# Antibody Fv designs against a Patiria pectinifera SRCR domain

The target is the SRCR domain of a scavenger receptor cysteine-rich domain superfamily protein from Patiria pectinifera.

Target (residues unprefixed): LRLAGGRTPLEGRVEVFHDGQWGTVCDDGWDLLDAKVVCTQLGNYEALSAKCCANFGQGTGPILIDGLACNGNEDLIEDCRHEGWGSHNCQHYEDAGVVCT

Starting Fv (heavy chain H: and light chain L:, each numbered sequentially): VH: EVQLLESGGGVVQPGGSLRLSCAASGFTLDLRVMNWVRQAPGRGLEWVSAISSIGGNTYYADSVKGRFTISRDNSKNTLYLQMNSLRAEDTAVYYCAKGNRSGSNIDRLGYLQYWGQGTLVTVSS VL: DIVMTQSPLSLPVTPGEPASISCRSSQSLLDSDGMYLLDWYLQKPGQSPQLLIYLASRRFSGVPDRFSGSGSGTDFTLKISRVEAEDVGVYYCMQSFQTPLTFGQGTRLEIK

A model of the two together, with the target as the first chain:
Amino acid sequence: LRLAGGRTPLEGRVEVFHDGQWGTVCDDGWDLLDAKVVCTQLGNYEALSAKCCANFGQGTGPILIDGLACNGNEDLIEDCRHEGWGSHNCQHYEDAGVVCT
Amino acid sequence: EVQLLESGGGVVQPGGSLRLSCAASGFTLDLRVMNWVRQAPGRGLEWVSAISSIGGNTYYADSVKGRFTISRDNSKNTLYLQMNSLRAEDTAVYYCAKGNRSGSNIDRLGYLQYWGQGTLVTVSS
Amino acid sequence: DIVMTQSPLSLPVTPGEPASISCRSSQSLLDSDGMYLLDWYLQKPGQSPQLLIYLASRRFSGVPDRFSGSGSGTDFTLKISRVEAEDVGVYYCMQSFQTPLTFGQGTRLEIK
Repeated sequence: LRLAGGRTPLEGRVEVFHDGQWGTVCDDGWDLLDAKVVCTQLGNYEALSAKCCANFGQGTGPILIDGLACNGNEDLIEDCRHEGWGSHNCQHYEDAGVVCT
Repeated sequence: EVQLLESGGGVVQPGGSLRLSCAASGFTLDLRVMNWVRQAPGRGLEWVSAISSIGGNTYYADSVKGRFTISRDNSKNTLYLQMNSLRAEDTAVYYCAKGNRSGSNIDRLGYLQYWGQGTLVTVSS
Repeated sequence: DIVMTQSPLSLPVTPGEPASISCRSSQSLLDSDGMYLLDWYLQKPGQSPQLLIYLASRRFSGVPDRFSGSGSGTDFTLKISRVEAEDVGVYYCMQSFQTPLTFGQGTRLEIK
């Protein structure tokens, strides 16, 4: 898990590592509960904002997650339900981002 | 590649029942808020019902509460609308629509990303 | 219930000219995240509705850039910079701020 394209290490496009590849998260269903899991996983930060629409620029790898449905209490983003790795109907203009604090 | 295909419409007498189905492909149905929207002939759009993702809270327009039941079968990736005690004013094309929201603990239903082709329900004596 | 009011209800347009459709809600559609929960749909003749604009200003996948949305609070606008023949149909705004989800009455765009 990493953030890319932000002005600080605590903000950016969410990228996840799966099966040897870095990829992005689609902003479909992306919300603050999902952002909370991301920020917690990064280093127990709090989630200030969930950003849609490639707010931090488009990624270049595969889109790995669509329909992320975190409860907000999961330890890892991979513990949340989603459409299955690499299953999506998205484009990189829909890459999700986060602002942690 | 998202596809929604409604079926089960037809002609029924007032007081009758129908069950509509919406077969979904290209996404996991129980991860998403799913909706039914109807359109009476020559009229505008009216939201009818929704079911939230995972665990499935249900929502209904006042005009159908107590008569319609939304449900889904995750093993078939299929959404249902059971319509009982049908009235003439229920005559409409019924659309199944995929929402953008996911998760079990949502406070808003979200917008309607993809729509099926619709199935016609006619209630007449 | 949130009432959505569209104007005009009928909009004849010459091809190549701009078009503008207004939508007003009976209360603010601003969410706690700073987003306006107002969306636009197009129903072409004989077809089901399709999403055009979500969150007041964002184009859905595959929607041409001649479509744009704007507005805030209770007042929202859909603009088409150069109307094409394929844009004919009925345009609806919808709020997703609260249940029941509610639509405007529709604006019929026609080529004159």

All structures and binding outcomes here are computed, and none has been tested experimentally.

## 1. H:Arg32→Ile and L:Tyr54→Lys

H:Arg32, in CDR-H1, forms salt bridges with the target's Asp66 and Glu83, while the framework residue L:Tyr54 has no steady contact. Relative to the starting sequence, the pair seems to disfavor complex formation in the prediction. No reliable pose emerges, and the start remains the parent sequence. Isoleucine cannot pair with acidic groups, a plausible but unisolated cause.

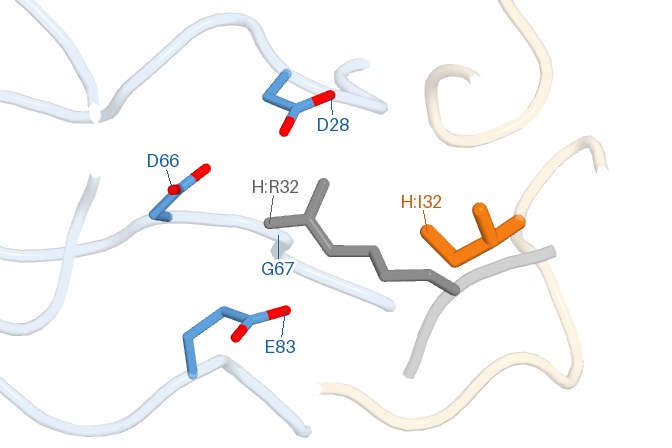
H:Arg32→Ile near target Asp28, Asp66, Gly67 and Glu83, with the old side chain gray, the new one orange and target residues blue. Only one of the repeated predictions is pictured each time, with dashes for its possible hydrogen bonds; the text follows the consensus of the predictions, so the two can differ.

## 2. H:Phe27→Tyr

H:Phe27, in CDR-H1, grazes Glu83. Weaker binding is computed for this replacement, and it is dropped. The design has no dependable pose, and so slight an original contact does not explain the loss.

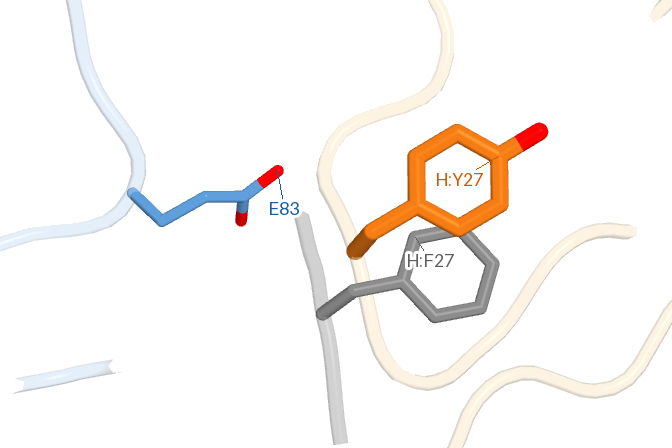
H:Phe27→Tyr beside target Glu83.

## 3. H:Ser104→Asn

H:Ser104, in CDR-H3, brushes Asn71. The replacement leaves the predicted association about the same and is not kept. Asparagine finds no steady partner, so little appears to be gained or lost.

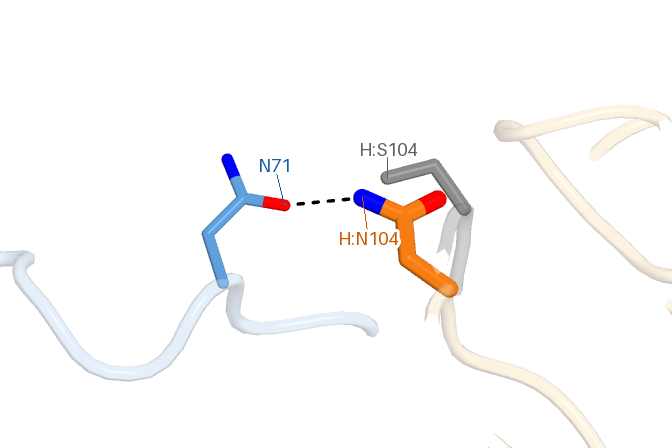
H:Ser104→Asn near target Asn71.

## 4. H:Arg32→His, H:Ser102→Gly and H:Leu112→Phe

H:Arg32 pairs with Asp66 and Glu83. In CDR-H3, H:Ser102 lies against Gly67 and hydrogen-bonds to the Leu68 backbone, while H:Leu112 has no steady contact. For predicted binding, the combination is detrimental and is discarded. Its placement is uncertain. Mostly uncharged histidine is a poor salt-bridge partner and glycine lacks serine's hydroxyl, so either could contribute.

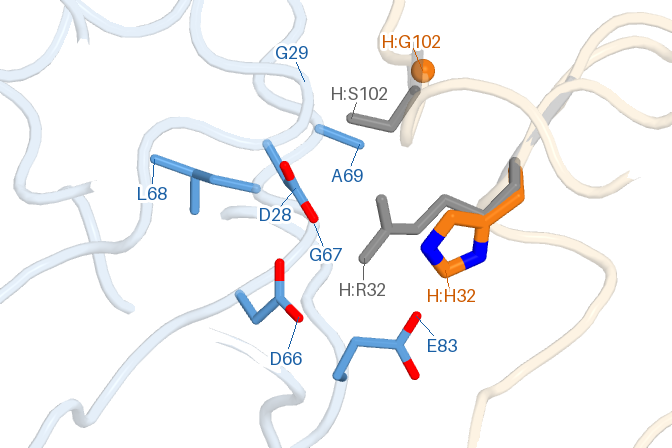
H:Ser102→Gly and H:Arg32→His, laid onto the parent's pose, near target Asp28, Asp66, Gly67, Leu68 and Glu83.

## 5. H:Arg32→Tyr

Here the arginine bridging Asp66 and Glu83 is replaced alone. With tyrosine, the binder is predicted to hold the target more firmly, and this design becomes the parent sequence. H:Tyr32 packs against Asp28, Gly67 and Glu83 and hydrogen-bonds to Glu83, while H:Ile54 gains contact with Ala69. Positive charge is evidently dispensable here. A broad ring with a far-reaching hydroxyl probably combines packing and polar contact in a way that isoleucine and the shorter histidine cannot.

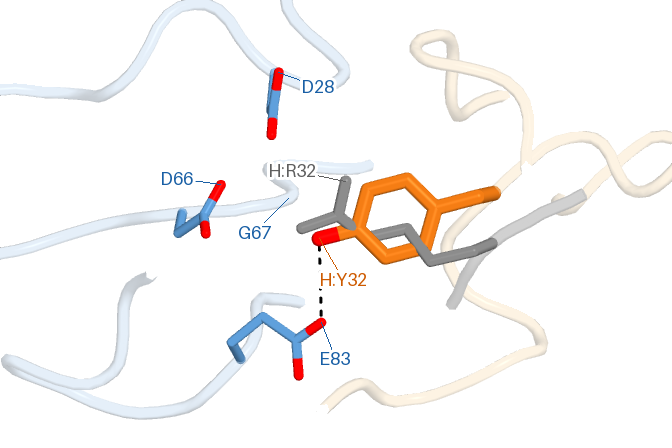
H:Arg32→Tyr among target Asp28, Asp66, Gly67 and Glu83.

## 6. H:Ile106→Pro and H:Leu112→Phe

Neither CDR-H3 residue touches the target steadily. Once both are replaced, the binder is expected to grip more tightly, and the design becomes the parent sequence. H:Pro106 packs against Asp31 and the helical Leu33, H:Phe112 remains out of steady contact, and H:Ile54 loses Ala69. Proline may stiffen the loop while adding a nonpolar surface, although an indirect contribution from phenylalanine cannot be excluded.

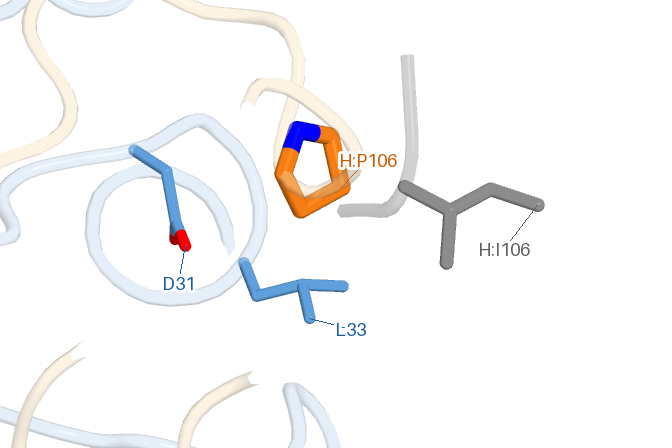
H:Ile106→Pro near target Asp31 and Leu33, with the old binder laid onto the new pose.

## 7. H:Leu31→Lys and L:Asp33→Asn

H:Leu31, in CDR-H1, rests against Arg81, His82 and Glu83. L:Asp33, in CDR-L1, skims Ser49, Ala50 and Lys51. In the prediction, the pair seems to disfavor complex formation strongly, and it is dropped. No credible pose results. Lysine may fit leucine's site poorly and bring a like charge near Arg81, though the light-chain replacement could also matter.

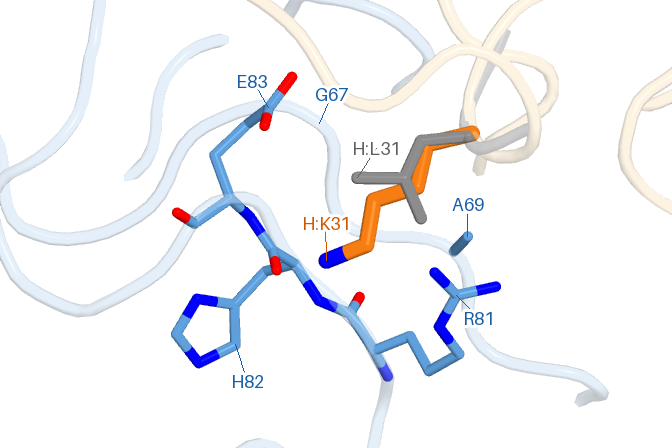
H:Leu31→Lys, laid onto the parent's pose, near target Gly67, Ala69, Arg81, His82 and Glu83.

## 8. H:Gly103→Met

H:Gly103, in CDR-H3, lightly touches Trp30, Asp31, Leu32 and Ala50. Much weaker binding is computed for methionine, so glycine stays. The complex cannot be placed reliably. The loop probably runs too close to the target for a bulky side chain, or needs a backbone shape that favors glycine.

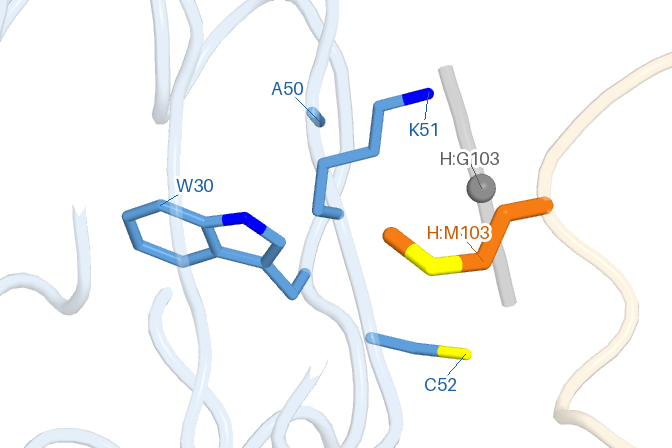
H:Gly103→Met near target Trp30, Ala50, Lys51 and Cys52.

## 9. H:Leu31→Glu and H:Gln113→Lys

H:Leu31 packs against Arg81, His82 and Glu83, and H:Gln113, in CDR-H3, hydrogen-bonds to Asp28. The replacements greatly weaken the predicted association and are discarded. No trustworthy pose is found. Both charges have now fared poorly at H:31, suggesting a need for nonpolar packing, but neither was tried alone.

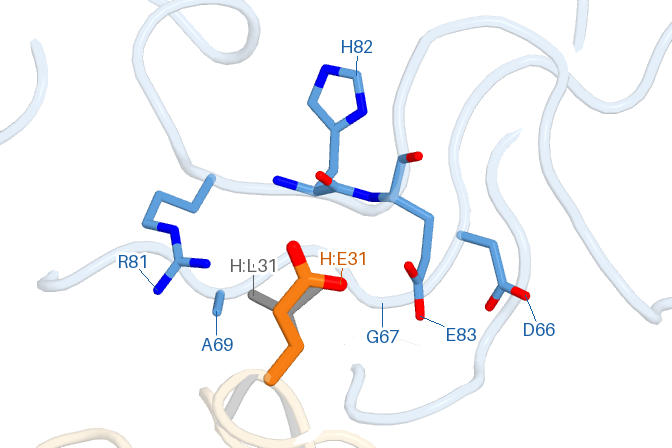
H:Leu31→Glu, laid onto the parent's pose, near target Asp66, Gly67, Ala69, Arg81, His82 and Glu83.

## 10. H:Asp30→Arg, H:Arg101→Leu and H:Ser104→Asn

H:Asp30 forms a salt bridge with Arg81, and H:Arg101 forms one with Asp31. In this parent sequence, H:Ser104 packs on Leu32, shares a backbone hydrogen bond with it and bonds to the Ala50 backbone. For modelled binding, the set is highly detrimental and is not kept. The pose is unresolved. Removing two charge pairs and facing Arg81 with another arginine is the likely cause.

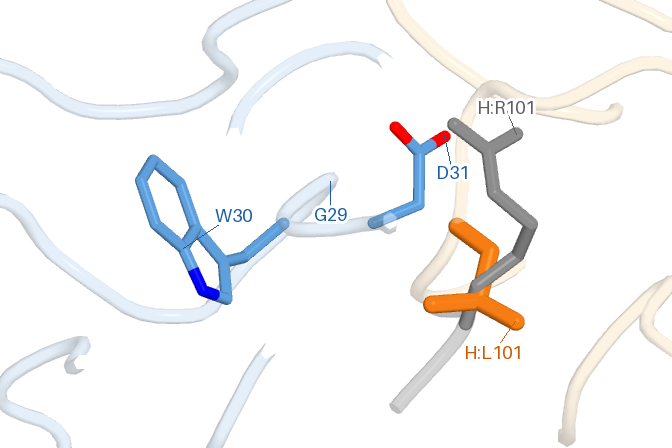
H:Arg101→Leu near target Gly29, Trp30 and Asp31.

## 11. H:Phe27→Tyr, H:Leu31→Ala and L:Met35→Phe

H:Phe27 grazes Glu83, H:Leu31 covers Arg81, His82 and Glu83, and L:Met35, in CDR-L1, brushes Cys52. With these replacements, the binder is predicted to hold the target far less firmly, and the parent sequence stands.

The pose shifts: H:Tyr27 packs on Glu83, H:Ala31 on Gly67 and L:Phe35 on Cys53. H:Ser102 gains Asp31 and H:Tyr114 gains Asn89, but H:Thr28 loses a hydrogen bond to Glu83 and L:Arg58 leaves Cys53. The new contacts apparently do not offset the lost ones, including leucine's packing.

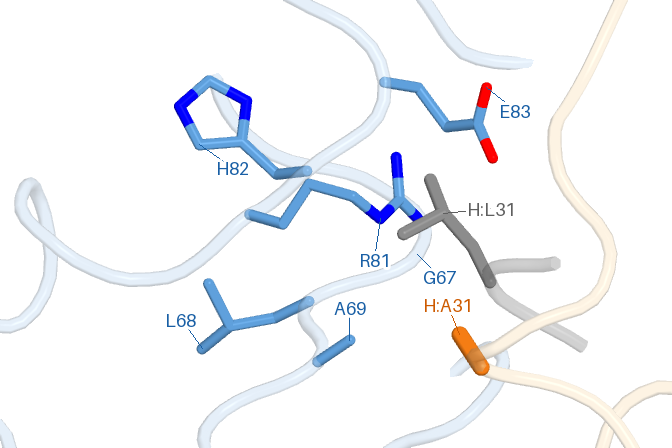
H:Leu31→Ala near target Gly67, Ala69, Arg81, His82 and Glu83.

## 12. H:Ser102→Val, H:Ser104→Asn and L:Tyr36→Asn

H:Ser102 now only skims Trp30 and Cys52, H:Ser104 engages Leu32 and Ala50, and L:Tyr36, in CDR-L1, has no steady contact. Once all three are replaced, the binder is expected to grip more tightly, making this the parent sequence.

H:Val102 packs against Asp27 and Cys52, H:Asn104 preserves serine's contacts, and H:Arg101 adds packing on Asp31. L:Asn36 has no steady partner. Valine's branched, nonpolar side chain plausibly fills the space beside the cysteine, but its contribution is not isolated.

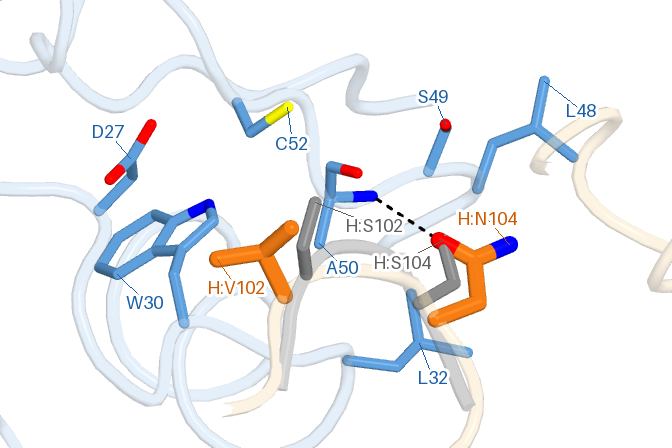
H:Ser104→Asn and H:Ser102→Val near target Asp27, Trp30, Leu32, Ala50 and Cys52.

## 13. H:Phe27→Met, H:Leu31→Ile and H:Arg101→Trp

H:Phe27 grazes Glu83, and H:Leu31 packs on Arg81, His82 and Glu83. H:Arg101 packs and pairs with Asp31 and shares a backbone hydrogen bond with Gly29. The set seems to disfavor the modelled complex strongly and is dropped.

H:Met27 still grazes Glu83, and H:Ile31 trades Arg81 for Gly67 and Ala69. H:Trp101 merely packs on Gly29, while H:Asn104 loses its backbone bond to Leu32. Loss of the salt bridge and backbone pairing probably outweighs the new packing.

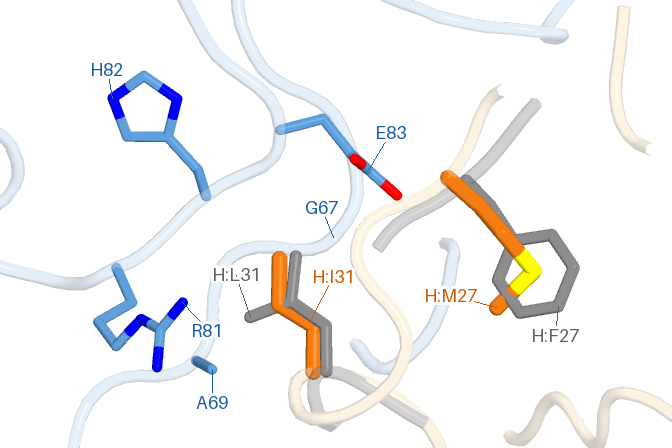
H:Leu31→Ile and H:Phe27→Met near target Gly67, Ala69, Arg81, His82 and Glu83.

## 14. H:Asn100→Gly and H:Tyr114→Thr

In CDR-H3, H:Asn100 packs on Asp28 and hydrogen-bonds to it and to the Gly29 backbone, while H:Tyr114 brushes Asn89. Far weaker binding is computed for the pair, which is discarded.

H:Gly100 only grazes Asp28, H:Thr114 has no steady contact, and H:Arg101 loses its packing on Asp31. H:Lys98 gains a salt bridge with Asp28 and H:Ile54 regains Ala69, but these apparently cannot make up for losses that include asparagine's hydrogen bonds.

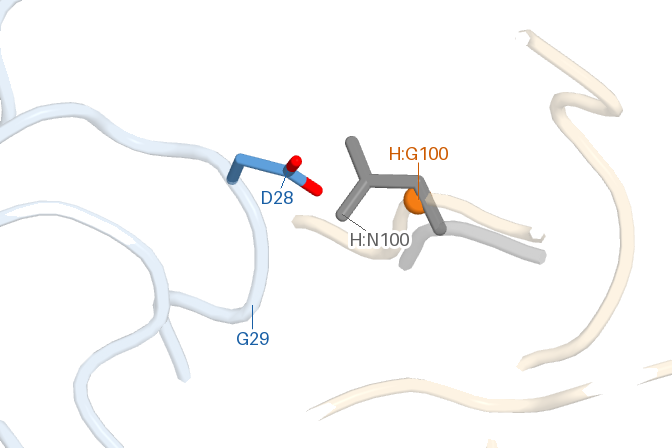
H:Asn100→Gly beside target Asp28 and Gly29.

## 15. H:Asp30→Glu, H:Leu31→Ala and H:Asn104→Leu

H:Asp30 pairs with Arg81, H:Leu31 covers Arg81, His82 and Glu83, and H:Asn104 bonds to the Leu32 and Ala50 backbones. Together the replacements sharply weaken the predicted association and are not kept. No convincing pose emerges. Glutamate retains the charge with a longer reach, alanine offers less packing surface, and leucine's side chain cannot hydrogen-bond, so any could contribute.

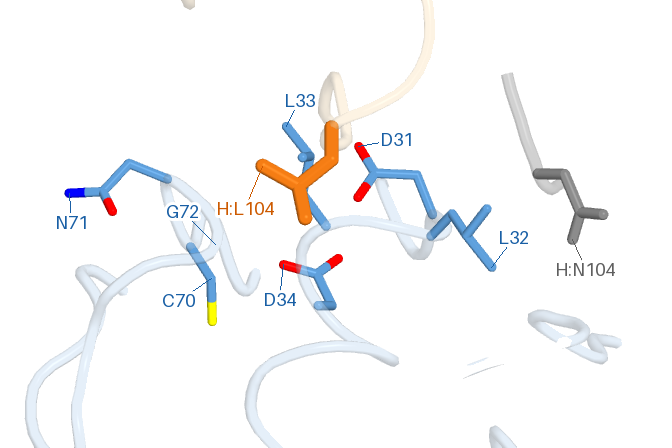
H:Asn104→Leu, laid onto the parent's pose, near target Asp31, Leu32, Leu33, Asp34 and Asn71.

## 16. L:Leu55→Lys

L:Leu55, in CDR-L2, lightly touches Cys52. For predicted binding, lysine is severely detrimental, and leucine stays. The pose is uncertain. A charge may be poorly tolerated beside the nonpolar cysteine, although this faint contact hardly explains so large a loss.

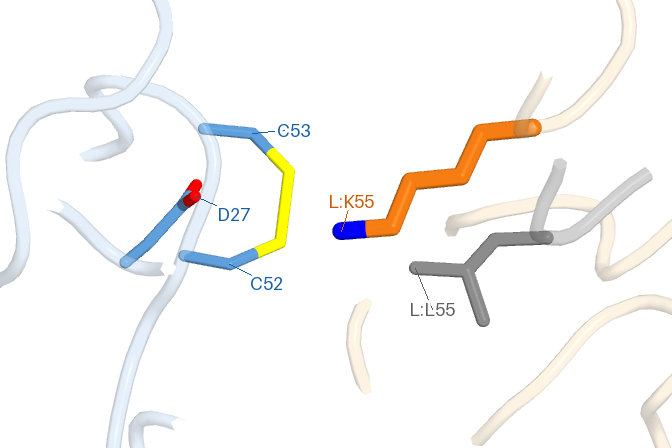
L:Leu55→Lys near target Asp27, Cys52 and Cys53.

## 17. H:Pro106→Lys, H:Tyr114→His and L:Leu55→Met

H:Pro106 packs against Asp31 and Leu33, H:Tyr114 brushes Asn89, and L:Leu55 grazes Cys52. With these replacements, the binder is predicted to hold the target far less firmly, and the parent sequence is retained. No reliable pose is obtained. Losing proline's rigidity and packing is a plausible cause, but the other two positions also appear in earlier unfavorable designs.

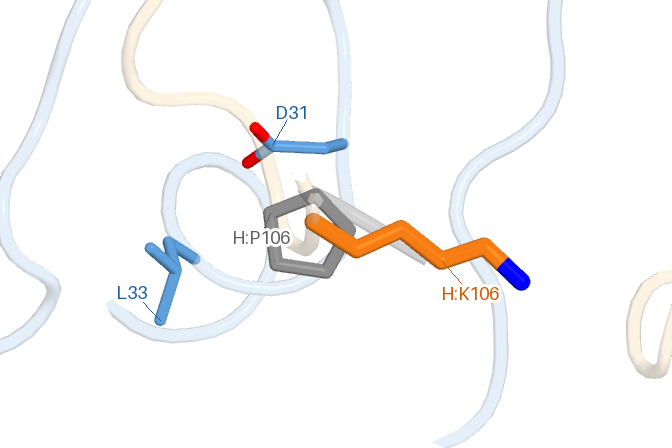
H:Pro106→Lys, laid onto the parent's pose, near target Asp31 and Leu33.

## The final design

Design 12 is the best overall, with a confidently modelled interface and far better predicted binding than the start. It carries H:Arg32→Tyr, H:Ser102→Val, H:Ser104→Asn, H:Ile106→Pro, H:Leu112→Phe and L:Tyr36→Asn.

Final Fv: VH: EVQLLESGGGVVQPGGSLRLSCAASGFTLDLYVMNWVRQAPGRGLEWVSAISSIGGNTYYADSVKGRFTISRDNSKNTLYLQMNSLRAEDTAVYYCAKGNRVGNNPDRLGYFQYWGQGTLVTVSS VL: DIVMTQSPLSLPVTPGEPASISCRSSQSLLDSDGMNLLDWYLQKPGQSPQLLIYLASRRFSGVPDRFSGSGSGTDFTLKISRVEAEDVGVYYCMQSFQTPLTFGQGTRLEIK

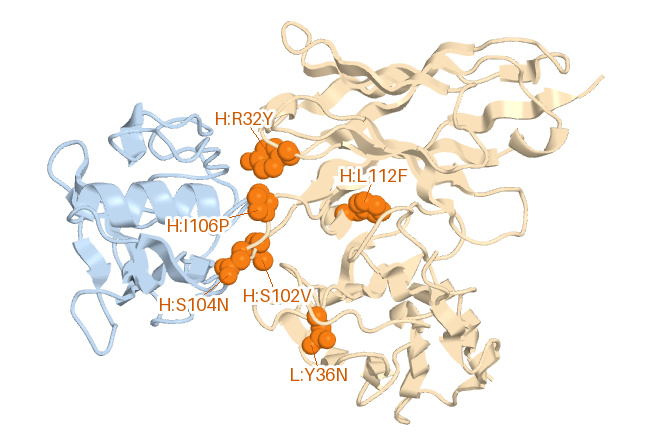
The final complex, with the target pale blue, the binder pale orange and side chains that differ from the start as orange spheres.

## What the predictions favor

The predictions favor two heavy-chain anchors, supported by L:Arg58 against the target's Cys53. CDR-H1 meets the target's Arg81–Glu83 loop with a hydrogen-bonding threonine at H:28, aspartate at H:30, leucine at H:31 and tyrosine at H:32.

CDR-H3 follows the target's Asp28–Leu33 stretch, forming backbone hydrogen bonds from H:Arg101 to Gly29, H:Gly103 to Trp30 and H:Asn104 to Leu32. The favored side chains are a polar amide at H:100, arginine facing Asp31 at H:101, compact nonpolar valine at H:102, glycine at H:103, serine or asparagine at H:104 and proline at H:106.

Single replacements argue against methionine at H:103, lysine at L:55 and tyrosine at H:27, although all three positions initially touch the target only lightly. Combined replacements suggest, less conclusively, avoiding any change to H:Leu31, removal of the H:Asn100 amide, and loss of the salt bridges to the target's Arg81 and Asp31.